An arginine in a loop of the target does much to define this site: it is a long, positively charged side chain, and acids on a binder can pair with it. The target is dual specificity protein phosphatase 1 isoform X2 from Mesangiospermae, and the starting binder is a small protein of three helices. Every structure and every change in binding described here was computed, not measured.

Target: MDQFDDYYKNRLQALLRAAYATRFVKDDNVPCQIEEDLFVGSIGAANNKAALKRNNITRILTVAGSMAPAYPNDFTYKVIEVADREDTDLCQYFDECIDFIEEAKRSGGGVFVHCFVGRSRSVTIILAYLIKKRGMILSQALEYVRSKRPQASPNAGFIKQLQKYEQSLRVSKTQESASQPRNVPIEGCGEM

Starting binder: MPSIEELLERAEAVLRDVRRLKREGRLTPEKRAKVRRLIKQAVAELAAFRAAYRNGRDEDAQDYAIELSYTLLGIINLLSQ

Here is the predicted structure of the unmutated complex.
Amino acid sequence: MDQFDDYYKNRLQALLRAAYATRFVKDDNVPCQIEEDLFVGSIGAANNKAALKRNNITRILTVAGSMAPAYPNDFTYKVIEVADREDTDLCQYFDECIDFIEEAKRSGGGVFVHCFVGRSRSVTIILAYLIKKRGMILSQALEYVRSKRPQASPNAGFIKQLQKYEQSLRVSKTQESASQPRNVPIEGCGEM
Amino acid sequence: MPSIEELLERAEAVLRDVRRLKREGRLTPEKRAKVRRLIKQAVAELAAFRAAYRNGRDEDAQDYAIELSYTLLGIINLLSQ
Repeated sequence: MDQFDDYYKNRLQALLRAAYATRFVKDDNVPCQIEEDLFVGSIGAANNKAALKRNNITRILTVAGSMAPAYPNDFTYKVIEVADREDTDLCQYFDECIDFIEEAKRSGGGVFVHCFVGRSRSVTIILAYLIKKRGMILSQALEYVRSKRPQASPNAGFIKQLQKYEQSLRVSKTQESASQPRNVPIEGCGEM
Repeated sequence: MPSIEELLERAEAVLRDVRRLKREGRLTPEKRAKVRRLIKQAVAELAAFRAAYRNGRDEDAQDYAIELSYTLLGIINLLSQ
């Protein structure tokens, strides 16, 4: 480690410890409830076993790079390793994440969806869920999520991906209706 | 709490030094691959931090700076064994 001295390492550790404790141990440390069995939040809630248990959470969906499960013996984890960048392809994971959420609800437990900061990646997955499973339009879904977690703010690339996802679901519904009275051909949205 | 500007300067300095250490060729192939992945992650996190800061979202920027600092510390620890 010729290029770093202990001063930089120690300063970074000290700053991280203080800032992290204030922000994610003391302040943003509990899941935000979106629906009865669906929660969103940050690493702070992800590291708060008592709060997770108190909310009857049994499954955790992690949407972040290099973040190992904190409680692998207590919860069922799904991990999607992605960075919060506008050019990250998050849409490819929407349907499998939605399936994970639906499986948790069918099993009678809650699901907690999180990333590190709890503002963009995890919120994007929640929005995709609300669009597909609750029939909300994107603007309605984002307003709803912000009413529960005011800091919700997906990056602009994720917003574009959500818009395309919403459009693909409408095209799929239109093809389904137009091709027959309530029969469905399976194609068009990239599902299986 | 450190200023957002101070965190940015430290992050850029750490990334410069990590790239220099990677060029020295002292890493096993496995460790080199892992460091490369973490550097790409750190670059992405720095971009998220800059975007939040540029758009005047100081609280968002602070949270992204914390995430970036976690990644940078992970790289430093890996390089020091």

That arginine is the target's R119. Nearby stand a second arginine, R23, on a helix, and the loop residues F116 and V117. Further along, target helices offer a greasier surface: L12, L15, L16, A19, Y20 and F24, with F4 and Y8 toward one end. In the starting model, binder helix 3 did most of the work. D60 and D63 paired with R119, D63 also paired with R23, and I66 and Y70 covered the hydrophobic patch. Helix 1 reached F4, but its R10 sat near the target's R11, two like charges together.

## E59Q and D63E

Under E59Q and D63E, the interface with the target was predicted to become much weaker, so the parent sequence stayed as it was. Both residues sit on helix 3. E59 had only grazed the target's R119, while D63 touched R23, F24 and V117 and formed salt bridges with R23 and R119. The mutant had no reliable predicted placement. D63E kept the negative charge but lengthened the side chain, so the fit there may be sensitive to size, though E59Q also removed a charge.

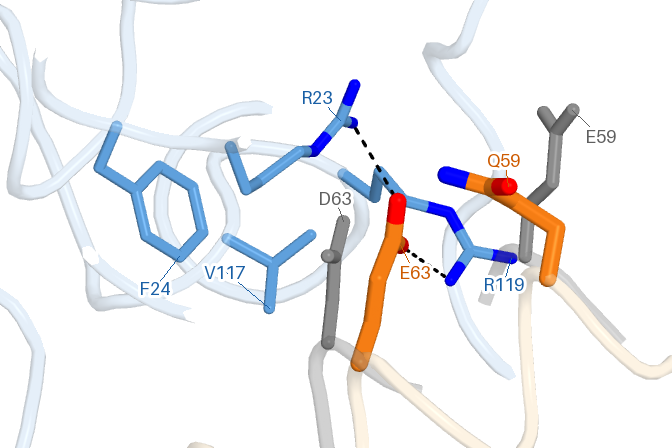
Close-up of D63E and E59Q, with the old side chains in gray, the new ones in orange and the target's R23, F24, V117 and R119 in blue. The close-ups each come from a single predicted structure, whose polar contacts are dashed; the description keeps to bonds found in a majority of the models.

## R57E and Y64P

Judged against the parent sequence, R57E and Y64P together conferred much poorer predicted binding, and neither was kept. R57, in the loop before helix 3, had no lasting contact with the target. Y64, on helix 3, hydrogen-bonded to D84 and also touched V117. The model could not settle on a pose for the mutant. Proline fits poorly within a helix, so Y64P probably disturbed the binder's own shape as well as removing an aromatic contact.

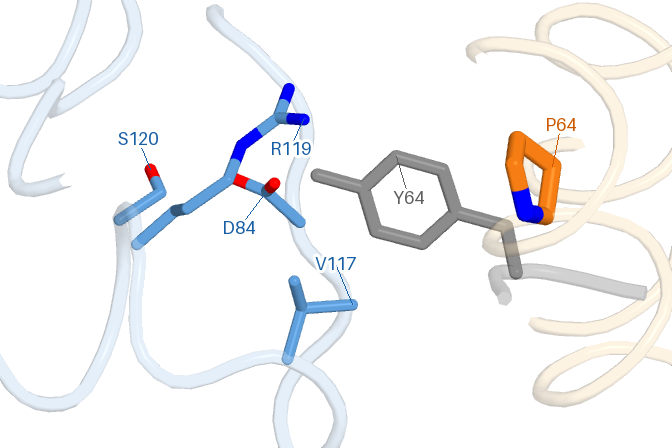
Close-up of Y64P beside the target's D84, V117, R119 and S120.

## P2R, R20K and E67D

With P2R, R20K and E67D in place, the mutant was expected to underperform the parent sequence by a wide margin, and the parent was retained. P2 and R20, both on helix 1, had no steady contact to lose. E67, on helix 3, lay against F116 and formed a salt bridge with the target's R121. Aspartate carries the same charge on a shorter side chain, which may have reached less well. No dependable pose emerged, so the contacts cannot divide the blame.

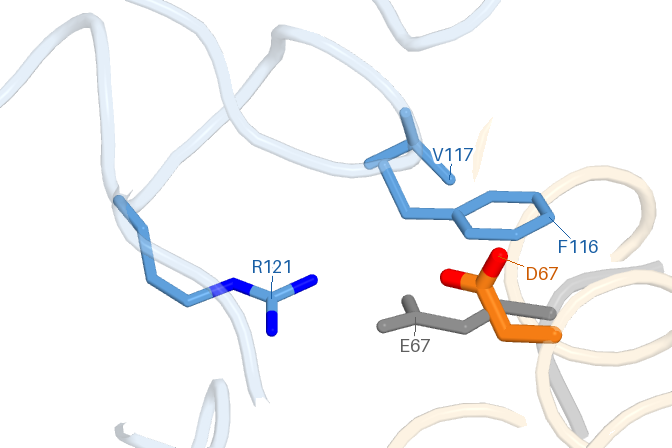
Close-up of E67D, laid onto the earlier design's pose, near the target's F116, V117 and R121.

## L21F, L38F and Y70V

For L21F, L38F and Y70V, the computed verdict was strongly destabilizing for binding, and the parent sequence went on unchanged. L21 on helix 1 had rested on the target's F4, and L38 on helix 2 had only brushed S66. Y70 on helix 3 had the larger role, lying against L16, Y20 and F116. Valine is smaller and has no ring, so it probably filled that aromatic neighborhood less well. Again the mutant lacked a trustworthy pose, and the three substitutions were not separated.

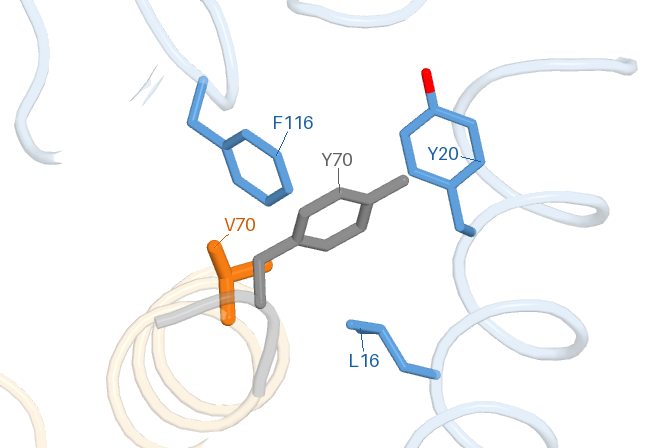
Close-up of Y70V among the target's L16, Y20 and F116.

## R10T and D17Q

Under R10T and D17Q, the interface with the target was predicted to become stronger, and both substitutions were carried forward. On helix 1, R10 had faced the like charge of the target's R11; T10 instead touched Y8 and L12. Q17 kept the contact with F4 that D17 had made. Elsewhere on the helix, E9 formed a salt bridge with R11, E6 came against it, and A13 met Y8, while Y70 lost its contact with L16. Relief of the repulsion at R11 is a likely contributor.

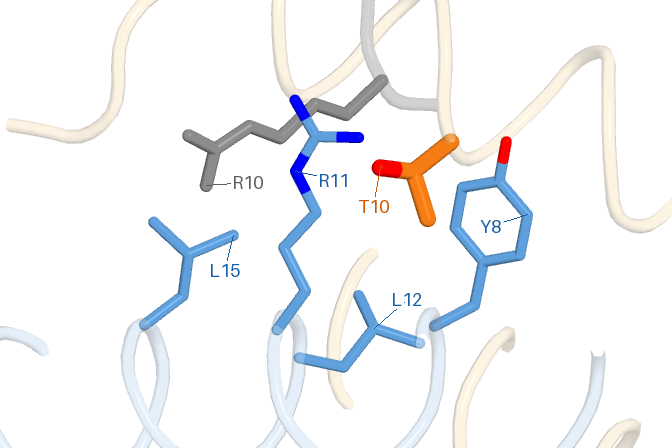
Close-up of R10T with the target's Y8, R11, L12 and L15.

## E67D and L73V

Judged against the new parent sequence, E67D and L73V conferred much poorer predicted binding, and neither was adopted. E67 still touched F116 and paired with the target's R121. L73, further along helix 3, covered K9, L12 and Q13. Both substitutions shortened a side chain, which may have left gaps at two places at once. The mutant's placement was too uncertain to say which mattered more.

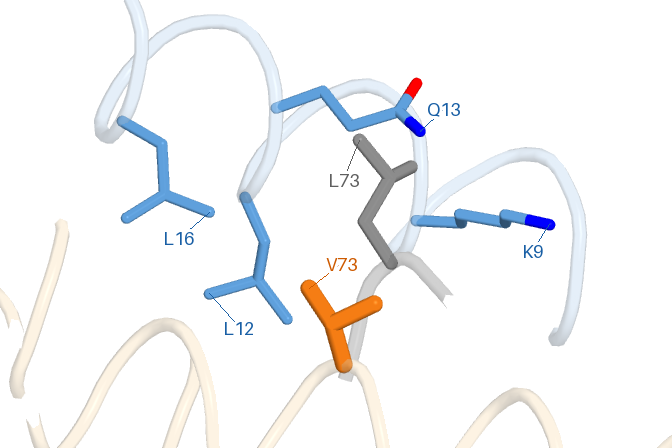
Close-up of L73V near the target's K9, L12, Q13 and L16.

## Q41S and V43Q

With Q41S and V43Q in place, the mutant was predicted to match the parent sequence, which remained the reference. Both positions are on helix 2. Q41 had hydrogen-bonded to the backbone of the target's G65; S41 merely skimmed G65 and A83. Q43 gained a light touch on R85 where V43 had none, and T10 gained a hydrogen bond to R11. The small gains may have offset the lost bond, which suggests that this edge of the interface is tolerant.

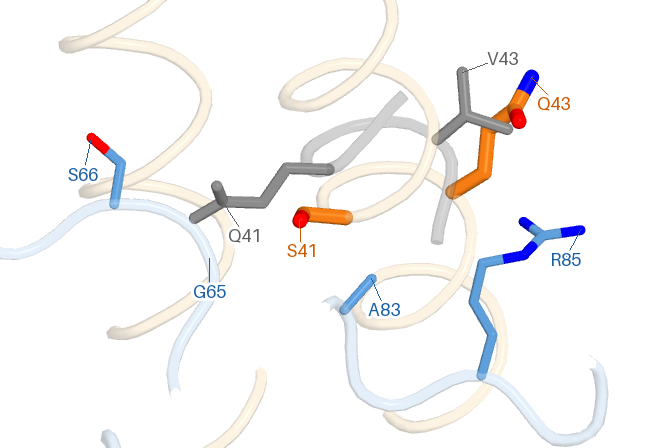
Close-up of Q41S and V43Q beside the target's G65, S66, A83 and R85.

## D60E and S69G

For D60E and S69G, the computed verdict was strongly stabilizing for binding, and both became part of the parent sequence. Both lie on helix 3. E60 still touched the target's R119, though without the salt bridge D60 had made, and G69 met L12 and L16 only lightly where S69 had rested on L16. M1, P2 and E6 gained contacts with T22, A18 and L15, but E9 lost its salt bridge with R11. The listed contacts do not explain so large a gain; a smaller residue at 69 may have let the helices sit more comfortably.

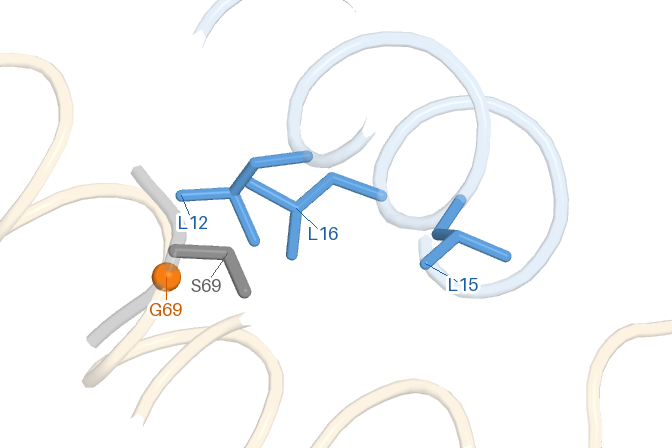
Close-up of S69G near the target's L12, L15 and L16.

## Q62R and I66E

Under Q62R and I66E, the interface with the target was predicted to become weaker, and the parent sequence was kept. On helix 3, I66 had been surrounded by L16, A19, Y20, R23, F24 and F116. E66 kept only A19 and F116 and added a salt bridge with R23. Q62 had touched R23, but R62 had no steady contact, and E59 lost its own pairing with R23. A charged side chain is probably a poor substitute for isoleucine in this mostly hydrophobic pocket, even with an arginine at its rim.

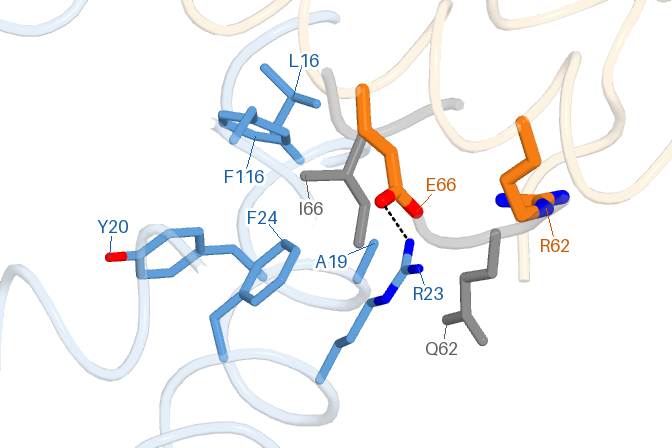
Close-up of I66E and Q62R with the target's L16, A19, Y20, R23, F24 and F116.

## Q17F, Q62L and E67G

Judged against the parent sequence, Q17F, Q62L and E67G conferred much poorer predicted binding, and none was retained. Q17 on helix 1 had touched F4 and hydrogen-bonded to the target's D5. On helix 3, Q62 had met R23, and E67 had paired with R121 beside F116. All three substitutions removed polar groups, and E67G removed a whole side chain, so several interactions were probably lost together. With no dependable pose, their shares remain unknown.

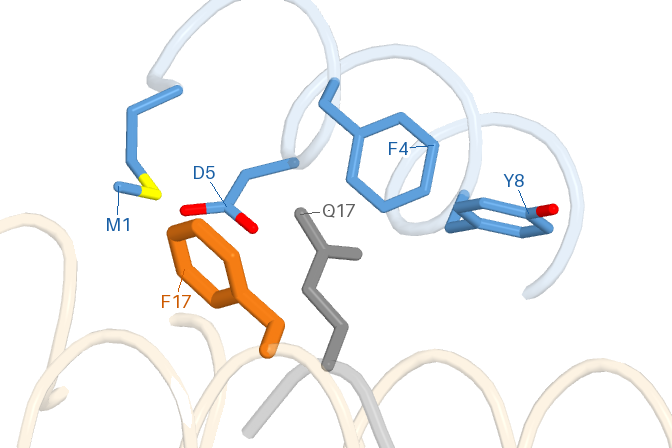
Close-up of Q17F, laid onto the earlier design's pose, near the target's M1, F4, D5 and Y8.

## P2I and Q17R

With P2I and Q17R in place, the mutant was predicted to match the parent sequence, so neither was taken up at this point. Both sit on helix 1. I2 stayed against L15 and exchanged A18 for A19. R17 kept F4, formed a salt bridge with the target's D5 and hydrogen-bonded to the backbone of M1. Arginine's positive charge suits D5, but the binder's M1 lost A19 and T22, and L7 lost L16, which may have canceled the benefit.

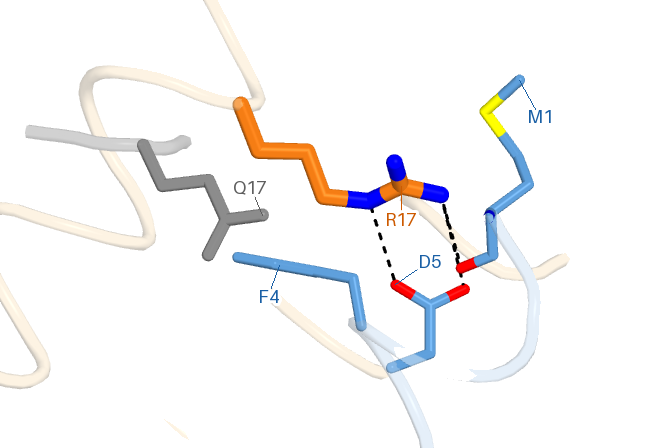
Close-up of Q17R, with the old binder laid onto the new pose, near the target's M1, F4 and D5.

## Q17R, E67M and L72A

For Q17R, E67M and L72A, the computed verdict was stabilizing for binding, and all three were carried forward. R17 again paired with D5, hydrogen-bonded to the backbone of the target's M1 and touched F4. On helix 3, M67 gave up the salt bridge with R121 but lay against both F116 and V117, while A72 brushed L12 just as L72 had. On helix 2, K40 gained a salt bridge with D87, despite lying near R85. Methionine's greasy side chain suits F116 and V117, but the trio does not isolate its contribution.

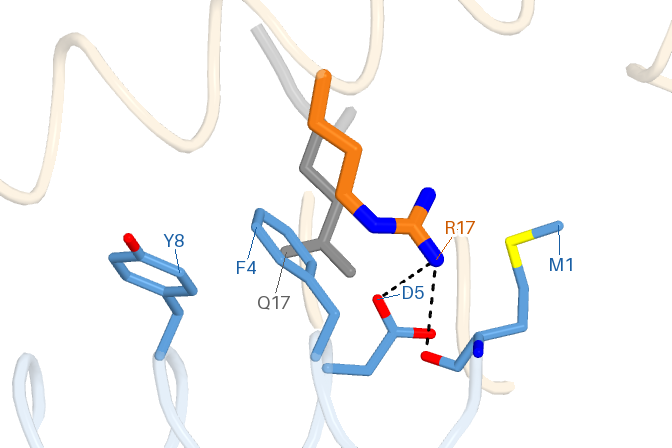
Close-up of Q17R with the target's M1, F4, D5 and Y8.

## Y64F, Y70H and I76V

Under Y64F, Y70H and I76V, the interface with the target was predicted to become much weaker, and the parent sequence held its place. All three are on helix 3. H70 kept L16 and Y20, gained I43 and a hydrogen bond to Y20, but lost F116. V76 lost Y8 while keeping D5 and K9, and F64 lost Y64's faint contacts. Histidine is smaller and more polar than tyrosine, which may suit this greasy spot less well, although the other two changes could also have contributed.

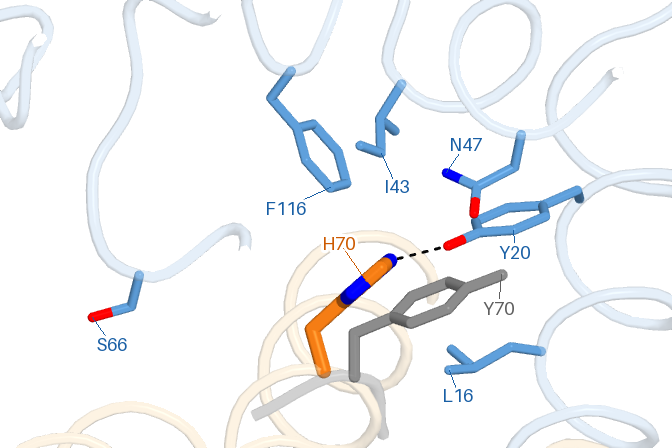
Close-up of Y70H near the target's L16, Y20, I43, N47, S66 and F116.

## L7F, Y64F and L79R

Judged against the parent sequence, L7F, Y64F and L79R conferred much poorer predicted binding, and none was kept. F7 on helix 1 held L15 and L16 and even added A19. On helix 3, F64 retained only a trace of contact with D84, and R79 lost a slight touch on D5. Salt bridges from E6 to R11 and from K40 to D87 also vanished. Those losses may have contributed, but the contacts do not fully account for a drop this large.

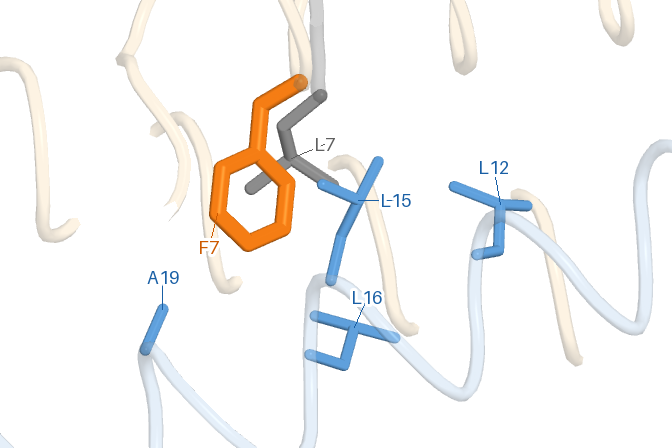
Close-up of L7F beside the target's L12, L15, L16 and A19.

## A13G and Q41F

With A13G and Q41F in place, the mutant was expected to underperform the parent sequence, which was left unaltered. A13 on helix 1 had rested on Y8, and G13 only grazed it. On helix 2, F41 gained contacts with G65, E81, V82 and A83, yet K40 lost its salt bridge with D87. The added bulk at 41 may have displaced its neighbor, so more contact at one position did not mean a better predicted interface overall.

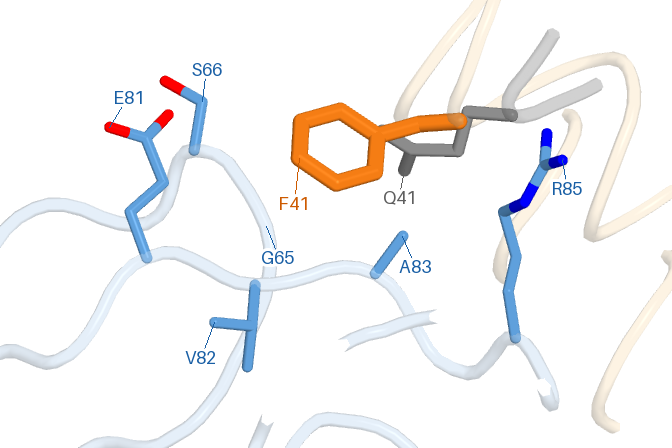
Close-up of Q41F with the target's G65, S66, E81, V82, A83 and R85.

## M67E and G69A

For M67E and G69A, the computed verdict was destabilizing for binding, and the parent sequence was kept. On helix 3, E67 formed a salt bridge with the target's R121 and still touched F116, but lost V117. A69 made firmer contact with L16 than G69 had, while L7 lost that same residue and K40 lost its contact with R85. The recovered charge pair probably did not repay the lost hydrophobic contact, though the added bulk at 69 may also have mattered.

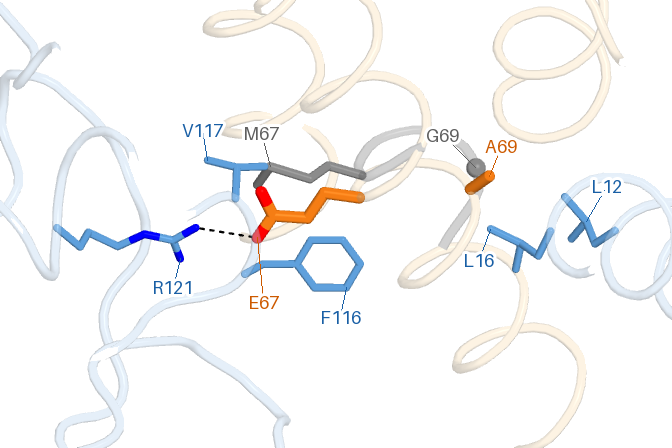
Close-up of M67E and G69A near the target's L12, L16, F116, V117 and R121.

## The best design and what this target wants

The overall best was the mutant that brought in Q17R, E67M and L72A on top of R10T, D17Q, D60E and S69G. It was predicted to bind far better than the starting design.

Final binder: MPSIEELLETAEAVLRRVRRLKREGRLTPEKRAKVRRLIKQAVAELAAFRAAYRNGRDEEAQDYAIMLGYTALGIINLLSQ

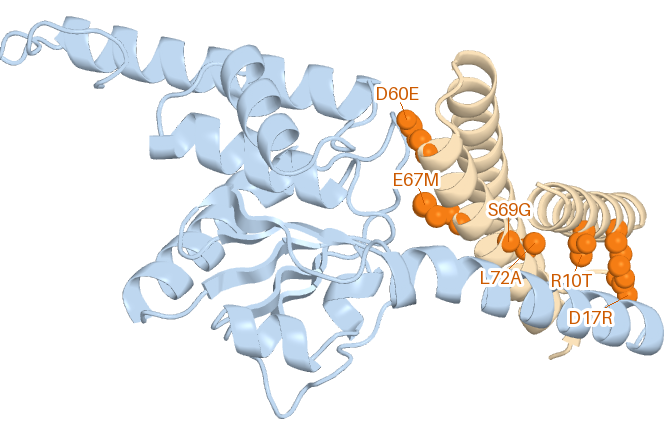
The whole final complex, with the target in pale blue, the binder in pale orange and the side chains that differ from the start as orange spheres.

The predictions favor a helix 3 that combines acids with hydrophobic side chains. Acids at 59, 60 and 63 face the target's R23 and R119. Either aspartate or glutamate was accepted at 60, but aspartate is the safer choice at 63, where glutamate was tried only alongside E59Q. Position 66 wants a hydrophobic residue such as isoleucine, and 70 wants tyrosine: valine and histidine both appeared in much weaker mutants, always with other changes.

At 67, methionine is favored beside F116 and V117. Glutamate served in earlier parents, whereas aspartate and glycine appeared only in failing combinations. Leucine at 73 looks worth keeping, as does a small residue at 69, with glycine in the best design.

On helix 1, a small, uncharged residue at 10 avoids a clash of charge with the target's R11, and a polar residue at 17, especially arginine, suits D5. Position 41 on helix 2 tolerated serine, but phenylalanine came with a loss.

What to avoid, then, is positive charge near R11, acid in the pocket around I66, proline within helix 3, and extra bulk added merely to gain contacts. Most substitutions were tested in groups, so these are leanings rather than rules, and whether any of these designs truly binds remains unknown.